# Side-chain changes in a minibinder for an SRPBCC family protein

The target is an SRPBCC family protein from Actinomycetes.

Target sequence: MAETDIAYCVTRMGQAAVDWRTLVVAGSGTCPASAAELWAVWCDLERWPAWSPIHRSVAVVDASSLSVGGSFEQELGLGFPVGVQHERATFDEFEPNVRASWSGNKNGVRSCHVWRFEPMPGGGTRVHNVEVFVGTTIGLVKPLVGKRWNRLFQGSVDGLIAAAAAAAEVGPHER

The site centers on a helical stretch of the target, running from T136 and T137 through nonpolar L140, V141, P143 and L144 to positively charged K147, R148 and R151. Target loops add W20, F80, P81, V82 and N107. The binder has 63 residues and three helices.

Starting sequence: SMTIAEQIAYAEKEMKAVVAENNAKDDAEDDDSDDLAAAIYVSLLTDKQKKVLFNILDFFRNN

A model of the two together, with the target as the first chain:
Amino acid sequence: MAETDIAYCVTRMGQAAVDWRTLVVAGSGTCPASAAELWAVWCDLERWPAWSPIHRSVAVVDASSLSVGGSFEQELGLGFPVGVQHERATFDEFEPNVRASWSGNKNGVRSCHVWRFEPMPGGGTRVHNVEVFVGTTIGLVKPLVGKRWNRLFQGSVDGLIAAAAAAAEVGPHER
Amino acid sequence: SMTIAEQIAYAEKEMKAVVAENNAKDDAEDDDSDDLAAAIYVSLLTDKQKKVLFNILDFFRNN
């Protein structure tokens, strides 16, 4: 459940509790793909626009970007009234096949974003995509955007699962 | 006229309750309509609160 990821983010941001200035945006889903199969698609960051409804572009500086302390640039289409946002993200966590997370602080809004790949006992994987935003502006805007942003985050999970399924059908030998 | 910082402080003081009321409504109804939810939220605001909200949003969109 997303509550573990929310708790991680709240702790990382030094929040005592979730309050009116907090927006949690989350998507999750299950699929037969393994965590490794999902990760293989996910970690090709510059391909995110192909399956993520949020991403217009992602730019990776070099191979060191795929590690803790590595950075990437992302261009996010979040819709009215926030519009297109440009963000440099730096990984706080980067654990292949398991999870990645990053934090931000822009214009008084702090954020913490987690992707997690949870193997299920019967096979397959549960995918989590959670972001926690904190700030007065977030509190004021969440009634206008919260449901749409949740749908975008769910759309990203659904998109990744579909992309991983497509990659499996083609197989590793395909060119 | 209020600076952007003064407008944020005003909003924090005067709009917190409206945001909380609106959030409780959305959770209880589980309504998918973004346009309806936005219209309801805006309908709970005074003219001054609307002006302050949109000034703050315009500032962050442009900065």

All structures and binding outcomes here are computed predictions, not measurements. Each design is compared with the working design, the best so far, which is initially the starting sequence. Changed positions always belong to the binder.

## 1. Positions 11 and 42

This design changes A to Y at position 11 and V to N at position 42. A11 rests against target L140, and V42 grazes target L144. The pair is computed to bind more weakly and is dropped. No reliable complex emerges, but tyrosine may crowd L140, or polar asparagine may suit L144 poorly.

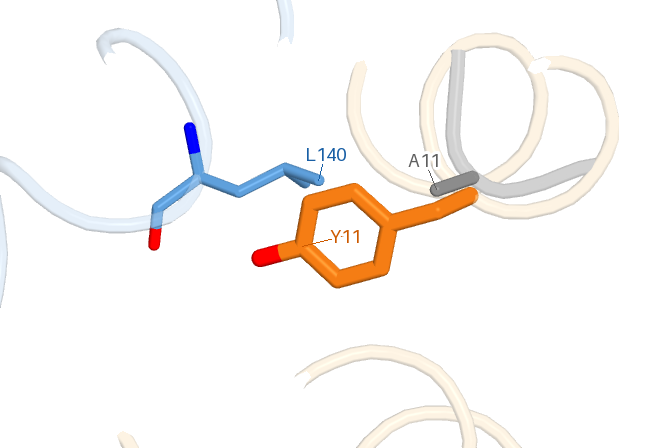
A (gray) to Y (orange) at position 11, overlaid on the earlier pose, with target L140 in blue. Dashes in these pictures mark polar contacts in a single prediction; some don't hold up in repeat predictions, and the text doesn't count them.

## 2. Position 57

The change is L to V at position 57, where leucine contacts target P81 and V141. Our model suggests that this hinders recognition of the target, so leucine stays. The new placement is uncertain, though valine may be too short to reach these nonpolar partners.

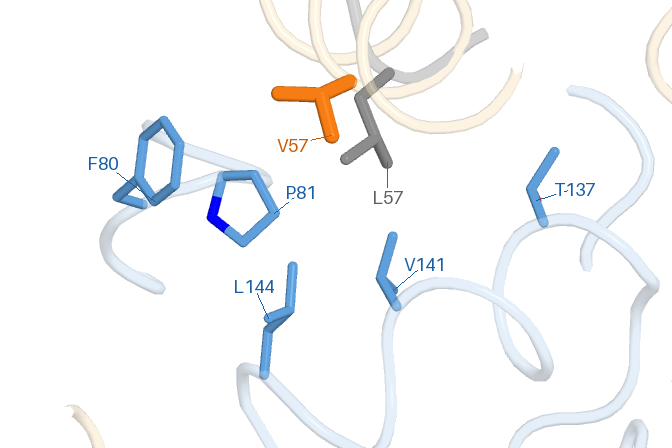
L to V at position 57, with target F80, P81 and V141.

## 3. Positions 12 and 61

E to T at position 12 accompanies R to E at position 61. E12 lies against target W20, while R61 hydrogen-bonds to the backbone of target P81. After these changes, the binder is predicted to bind more loosely, and neither is kept. Its position is unresolved. Glutamate cannot donate arginine's hydrogen bond, which may contribute.

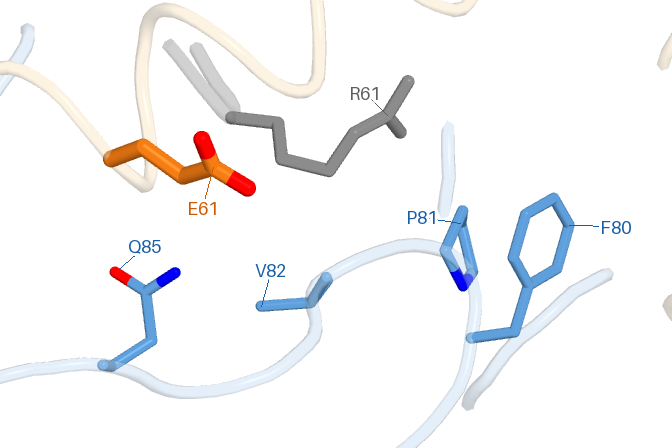
R to E at position 61, with target P81, V82 and Q85.

## 4. Position 12

Here the change is E to H at position 12, again replacing the glutamate beside target W20. With histidine, predicted affinity decreases, so glutamate remains. There is no dependable structure to explain why.

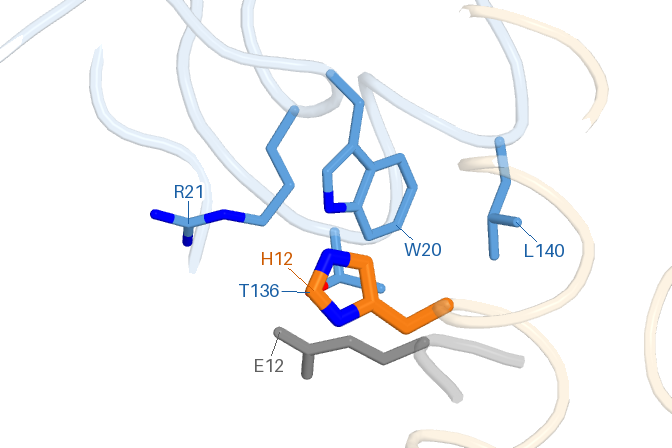
E to H at position 12, overlaid on the earlier pose, with target W20, R21 and T136.

## 5. Positions 16 and 60

This design combines K to L at position 16 with F to H at position 60. K16 contacts target W20, and F60 contacts target N107 and T137. Computed binding is weaker, and both changes are set aside. The new contacts are uncertain. Histidine's smaller, more polar ring may pack less well, but its effect cannot be separated from leucine's.

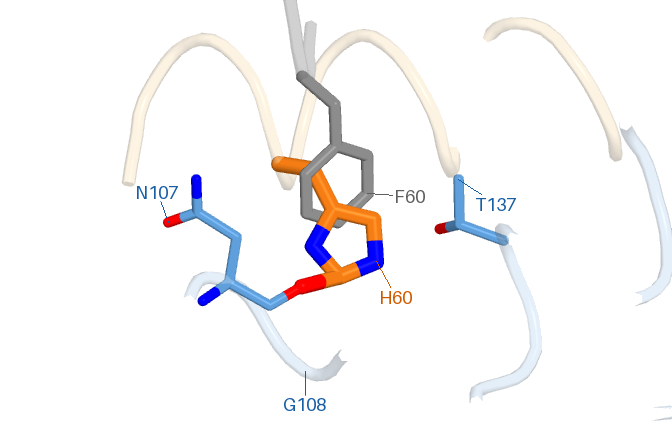
F to H at position 60, with target N107 and T137.

## 6. Positions 26 and 42

D to I at position 26 comes with V to F at position 42. D26 forms a salt bridge with target K147, while V42 only brushes target L144. Our model suggests that the pair enhances recognition, and both changes enter the working design.

I26 meets target P143 and makes a backbone hydrogen bond with K147, while F42 settles against L144. Binder E12 also gains a hydrogen bond to target T136, and binder V19 reaches target L140. Added nonpolar packing plausibly outweighs the lost salt bridge, though neither change can be credited alone.

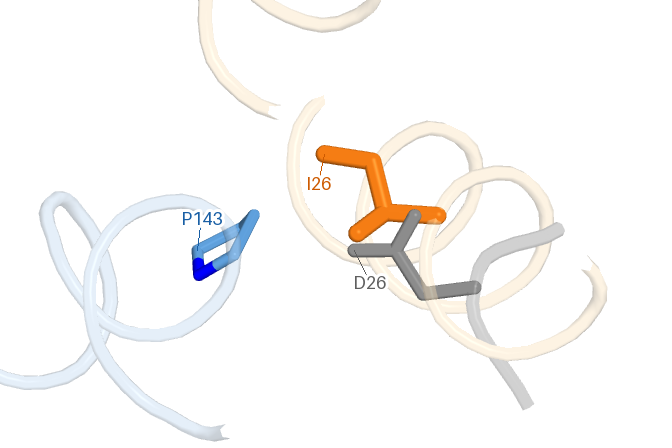
D to I at position 26, with the old binder overlaid on the new pose beside target P143.

## 7. Positions 12 and 15

The changes are E to M at position 12 and M to Y at position 15. E12 now hydrogen-bonds to target T136, and M15 lies on target L140. The resulting binder is predicted to bind far more loosely and is discarded. It cannot be placed reliably. Losing the hydrogen bond could matter, as could forcing a rigid ring against L140.

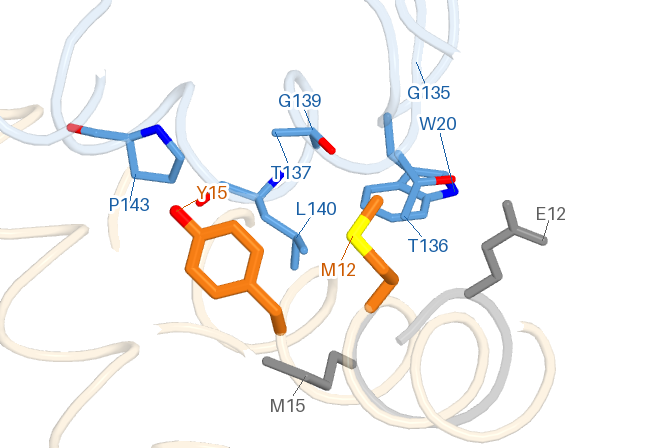
E to M at position 12 and M to Y at position 15, overlaid on the earlier pose, with target W20, T136 and L140.

## 8. Position 59

F to W at position 59 replaces a ring that touches target N107. With this change, affinity is expected to increase, and W59 joins the working design. Tryptophan has the same partner, so the contacts offer no clear explanation, although its larger ring may cover N107 more fully.

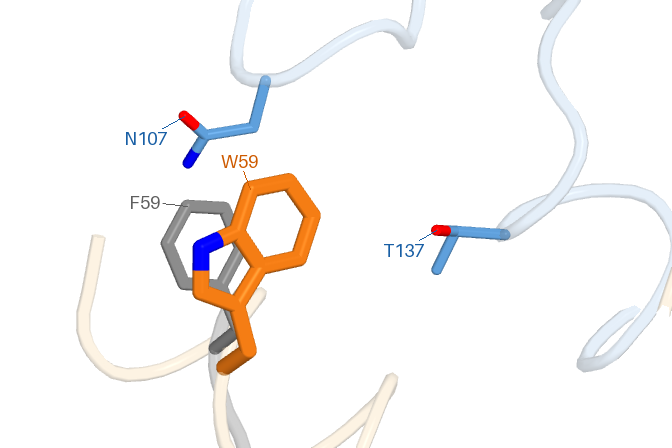
F to W at position 59, with target N107 and T137.

## 9. Positions 41 and 60

This design changes Y to V at position 41 and F to T at position 60. Y41 hydrogen-bonds to the backbone of target L140 and contacts L140, P143 and L144. F60 sits among target N107, V109 and T137. Computed binding is much weaker, so both rings stay. No clear bound arrangement is found. The short replacements probably leave gaps, and valine has no hydroxyl for the hydrogen bond.

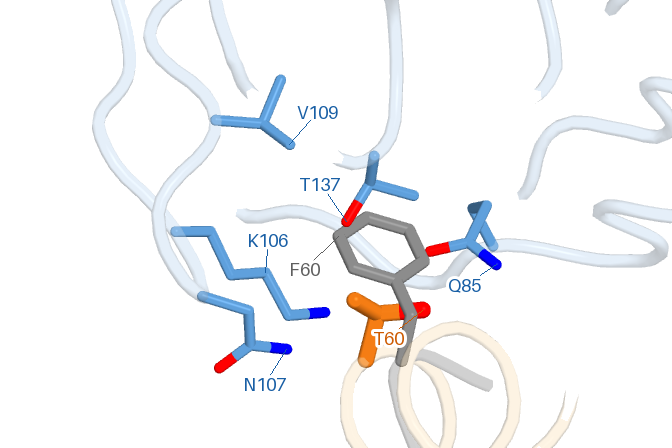
F to T at position 60, with target N107, V109 and T137.

## 10. Position 56

I to S at position 56 replaces a side chain lying across target T137 and L140. Our model suggests that this greatly hinders recognition, and isoleucine is retained. The complex is poorly defined, but small, polar serine presumably cannot bury the same surface.

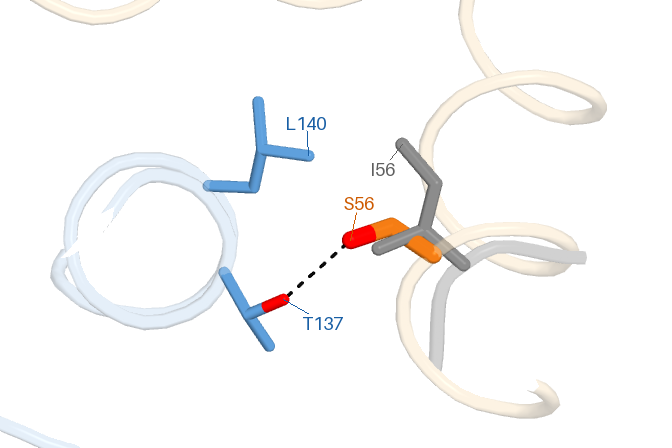
I to S at position 56, with target T137 and L140.

## 11. Positions 19 and 23

V to W at position 19 is paired with N to R at position 23. V19 touches target L140 and P143, and N23 touches target K142 and P143. After these changes, predicted binding is looser, and the working design stands.

W19 reaches target W20, K142 and P143, but R23 puts a positive charge near K142. Binder I26 and E29 lose their backbone hydrogen bonds with target K147. Charge repulsion or tryptophan's bulk may shift the binder.

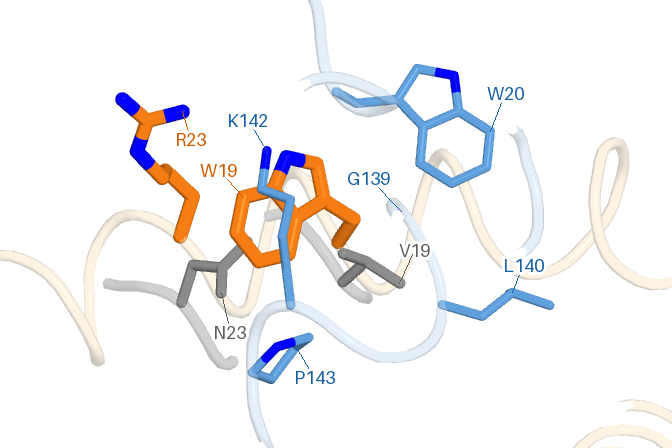
V to W at position 19 and N to R at position 23, with target W20, K142 and P143.

## 12. Positions 8 and 16

The changes are I to F at position 8 and K to P at position 16. I8 contacts target T136, and K16 contacts target W20. With both, predicted affinity increases greatly, and this becomes the working design.

Each new residue keeps its predecessor's partner. Binder D32 now touches target K147, and binder F60 gains a backbone hydrogen bond with target N107. Phenylalanine offers a broader surface, while proline, which often bends helices, may adjust the first helix's fit. Either or both could be responsible.

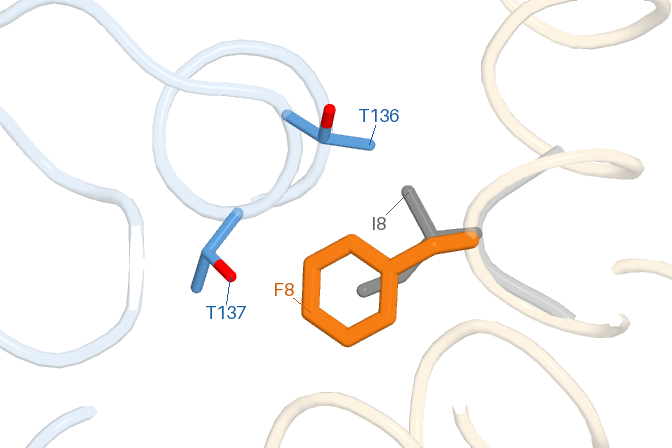
I to F at position 8, with target T136 and T137.

## 13. Position 57

L to I at position 57 alters the residue facing target P81 and V141. The computed result is tighter binding, so I57 is carried forward. Its partners are unchanged. Isoleucine branches near the backbone like the valine of design 2 but retains leucine's size, suggesting that both volume and shape matter.

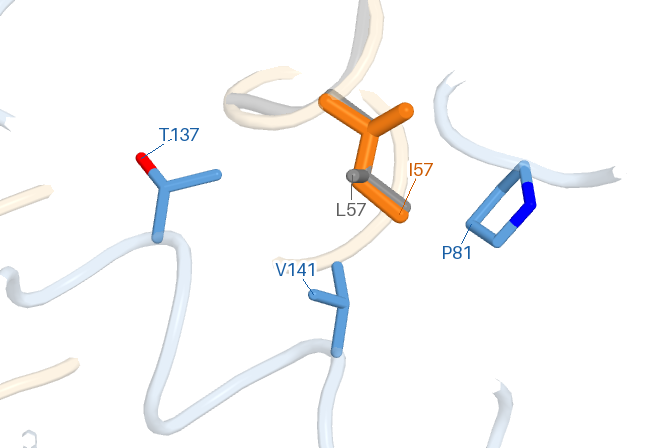
L to I at position 57, with target P81, T137 and V141.

## 14. Position 60

The change is F to L at position 60. F60 contacts target Q85, N107, V109 and T137 and makes a backbone hydrogen bond with N107. Our model suggests that leucine hinders recognition, so F60 stays. L60 only skims target V82 and T137. Being nonpolar is apparently not enough here without the ring's reach.

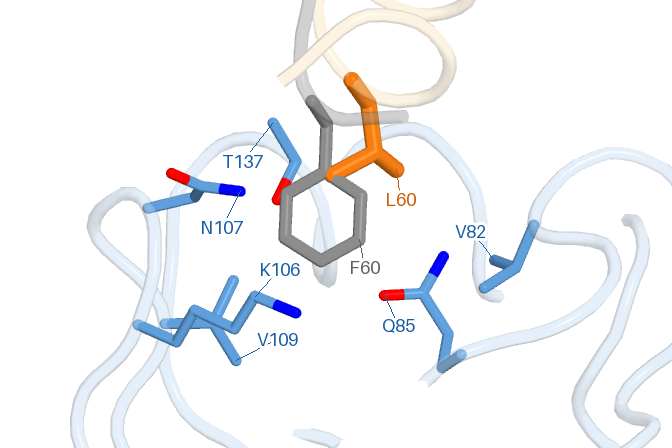
F to L at position 60, with target V82, N107, V109 and T137.

## 15. Positions 12 and 53

E to W at position 12 accompanies L to M at position 53. E12 has a salt bridge with target R21 and a hydrogen bond to target T136, while L53 touches target L140. The binder is then expected to bind more loosely, and neither change is adopted.

W12 lies against target W20 and R21, and M53 still meets L140. Losing glutamate's polar interactions may cost more than the new packing returns, though methionine could also contribute.

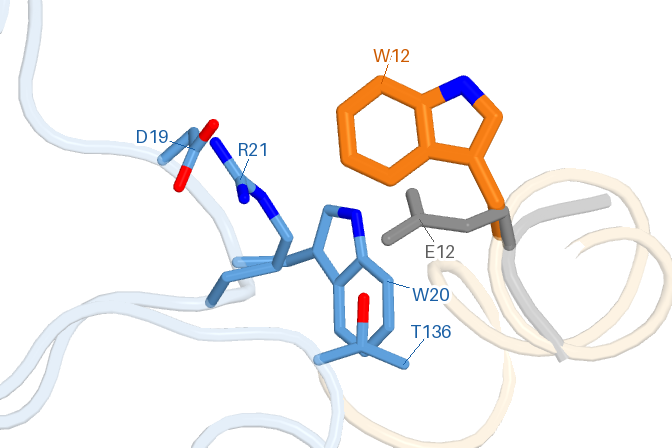
E to W at position 12, with target W20, R21 and T136.

## 16. Position 53

L to Y at position 53 replaces the leucine against target L140. With tyrosine, modelled affinity decreases, and leucine remains. Y53 keeps that contact, but binder I56 loses target T137, so the larger ring may disturb neighboring packing.

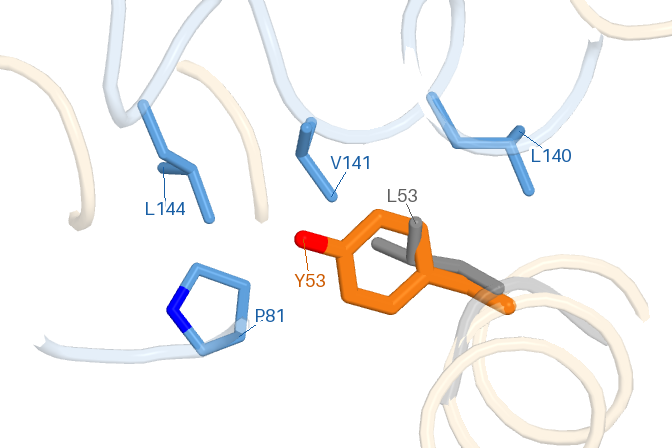
L to Y at position 53, with target L140, V141 and L144.

## 17. Position 22

This design changes N to A at position 22, where asparagine scarcely reaches target P143. Computed binding is tighter, and A22 enters the working design. Alanine sits against P143, as does binder N23, and binder V19 gains contact with target L140, although binder E12 loses its salt bridge with target R21. A small, helix-favoring residue may let this helix settle closer.

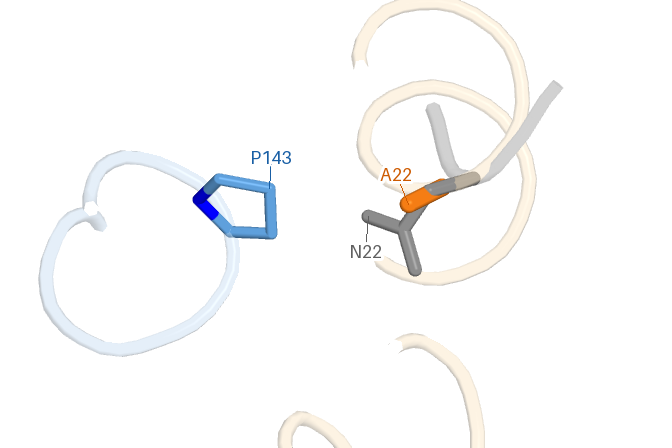
N to A at position 22, with target P143.

## 18. Position 12

E to R at position 12 reverses the charge of a residue that touches and hydrogen-bonds to target T136. Our model suggests that recognition is essentially unaffected, so E12 stays. R12 contacts target W20 and T136 without the hydrogen bond. Neither that bond nor the negative charge seems essential, perhaps because arginine's long, flexible chain supplies compensating packing.

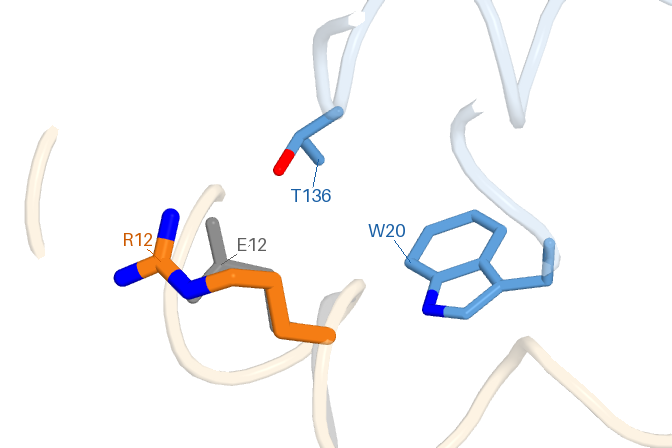
E to R at position 12, with target W20 and T136.

## 19. Position 27

The change is D to S at position 27, where aspartate lightly touches target K147. Afterward, the binder is predicted to bind about as before, and D27 is retained. Serine's contact is just as marginal, suggesting that this position contributes little.

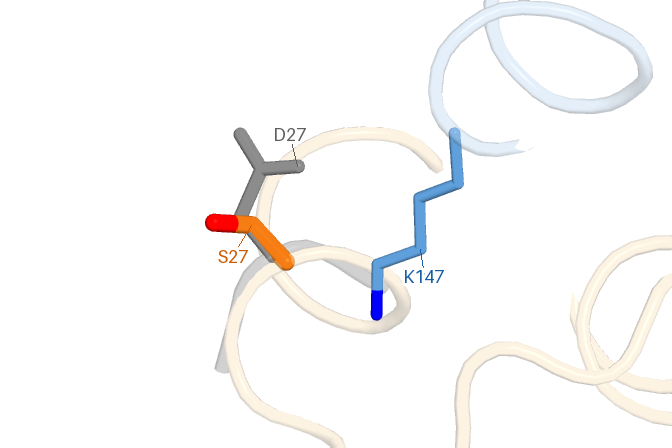
D to S at position 27, with target K147.

## The final design and the target's preferences

Design 17 ranks best overall, with predicted binding far better than the starting sequence's. It carries F8, P16, A22, I26, F42, I57 and W59.

Final sequence: SMTIAEQFAYAEKEMPAVVAEANAKIDAEDDDSDDLAAAIYFSLLTDKQKKVLFNIIDWFRNN

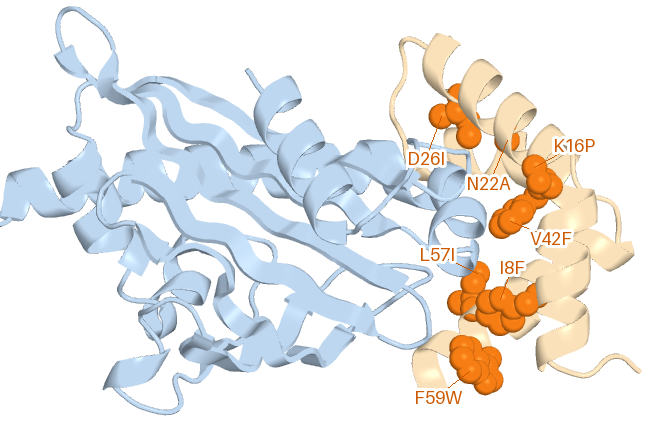
The final complex, with the target pale blue, the binder pale orange and side chains that differ from the start as orange spheres.

The predictions favor closely fitted, largely nonpolar packing over target L140, P143 and L144. The binder supplies small alanines at 11 and 22, medium-sized M15, V19, I26, L53 and I56, and aromatic Y41 and F42, with Y41 also hydrogen-bonding to the target backbone. Toward the target's loops, the predictions prefer isoleucine at 57, tryptophan at 59 and phenylalanine at 60. F8 with P16, like I26 with F42, is supported only as a pair.

In the final model, binder D32 and D34 offer negative charge to target R151, and D34 also to R148, though neither is varied. Binder position 12 accepts glutamate or arginine, and 27 accepts aspartate or serine.

The predictions argue against smaller side chains at binder positions 56, 57 and 60, tyrosine at 53 and histidine at 12. Less certainly, because the changes come in pairs, they disfavor large rings at 11, 15 and 19, removing Y41, and placing a positive charge beside target K142.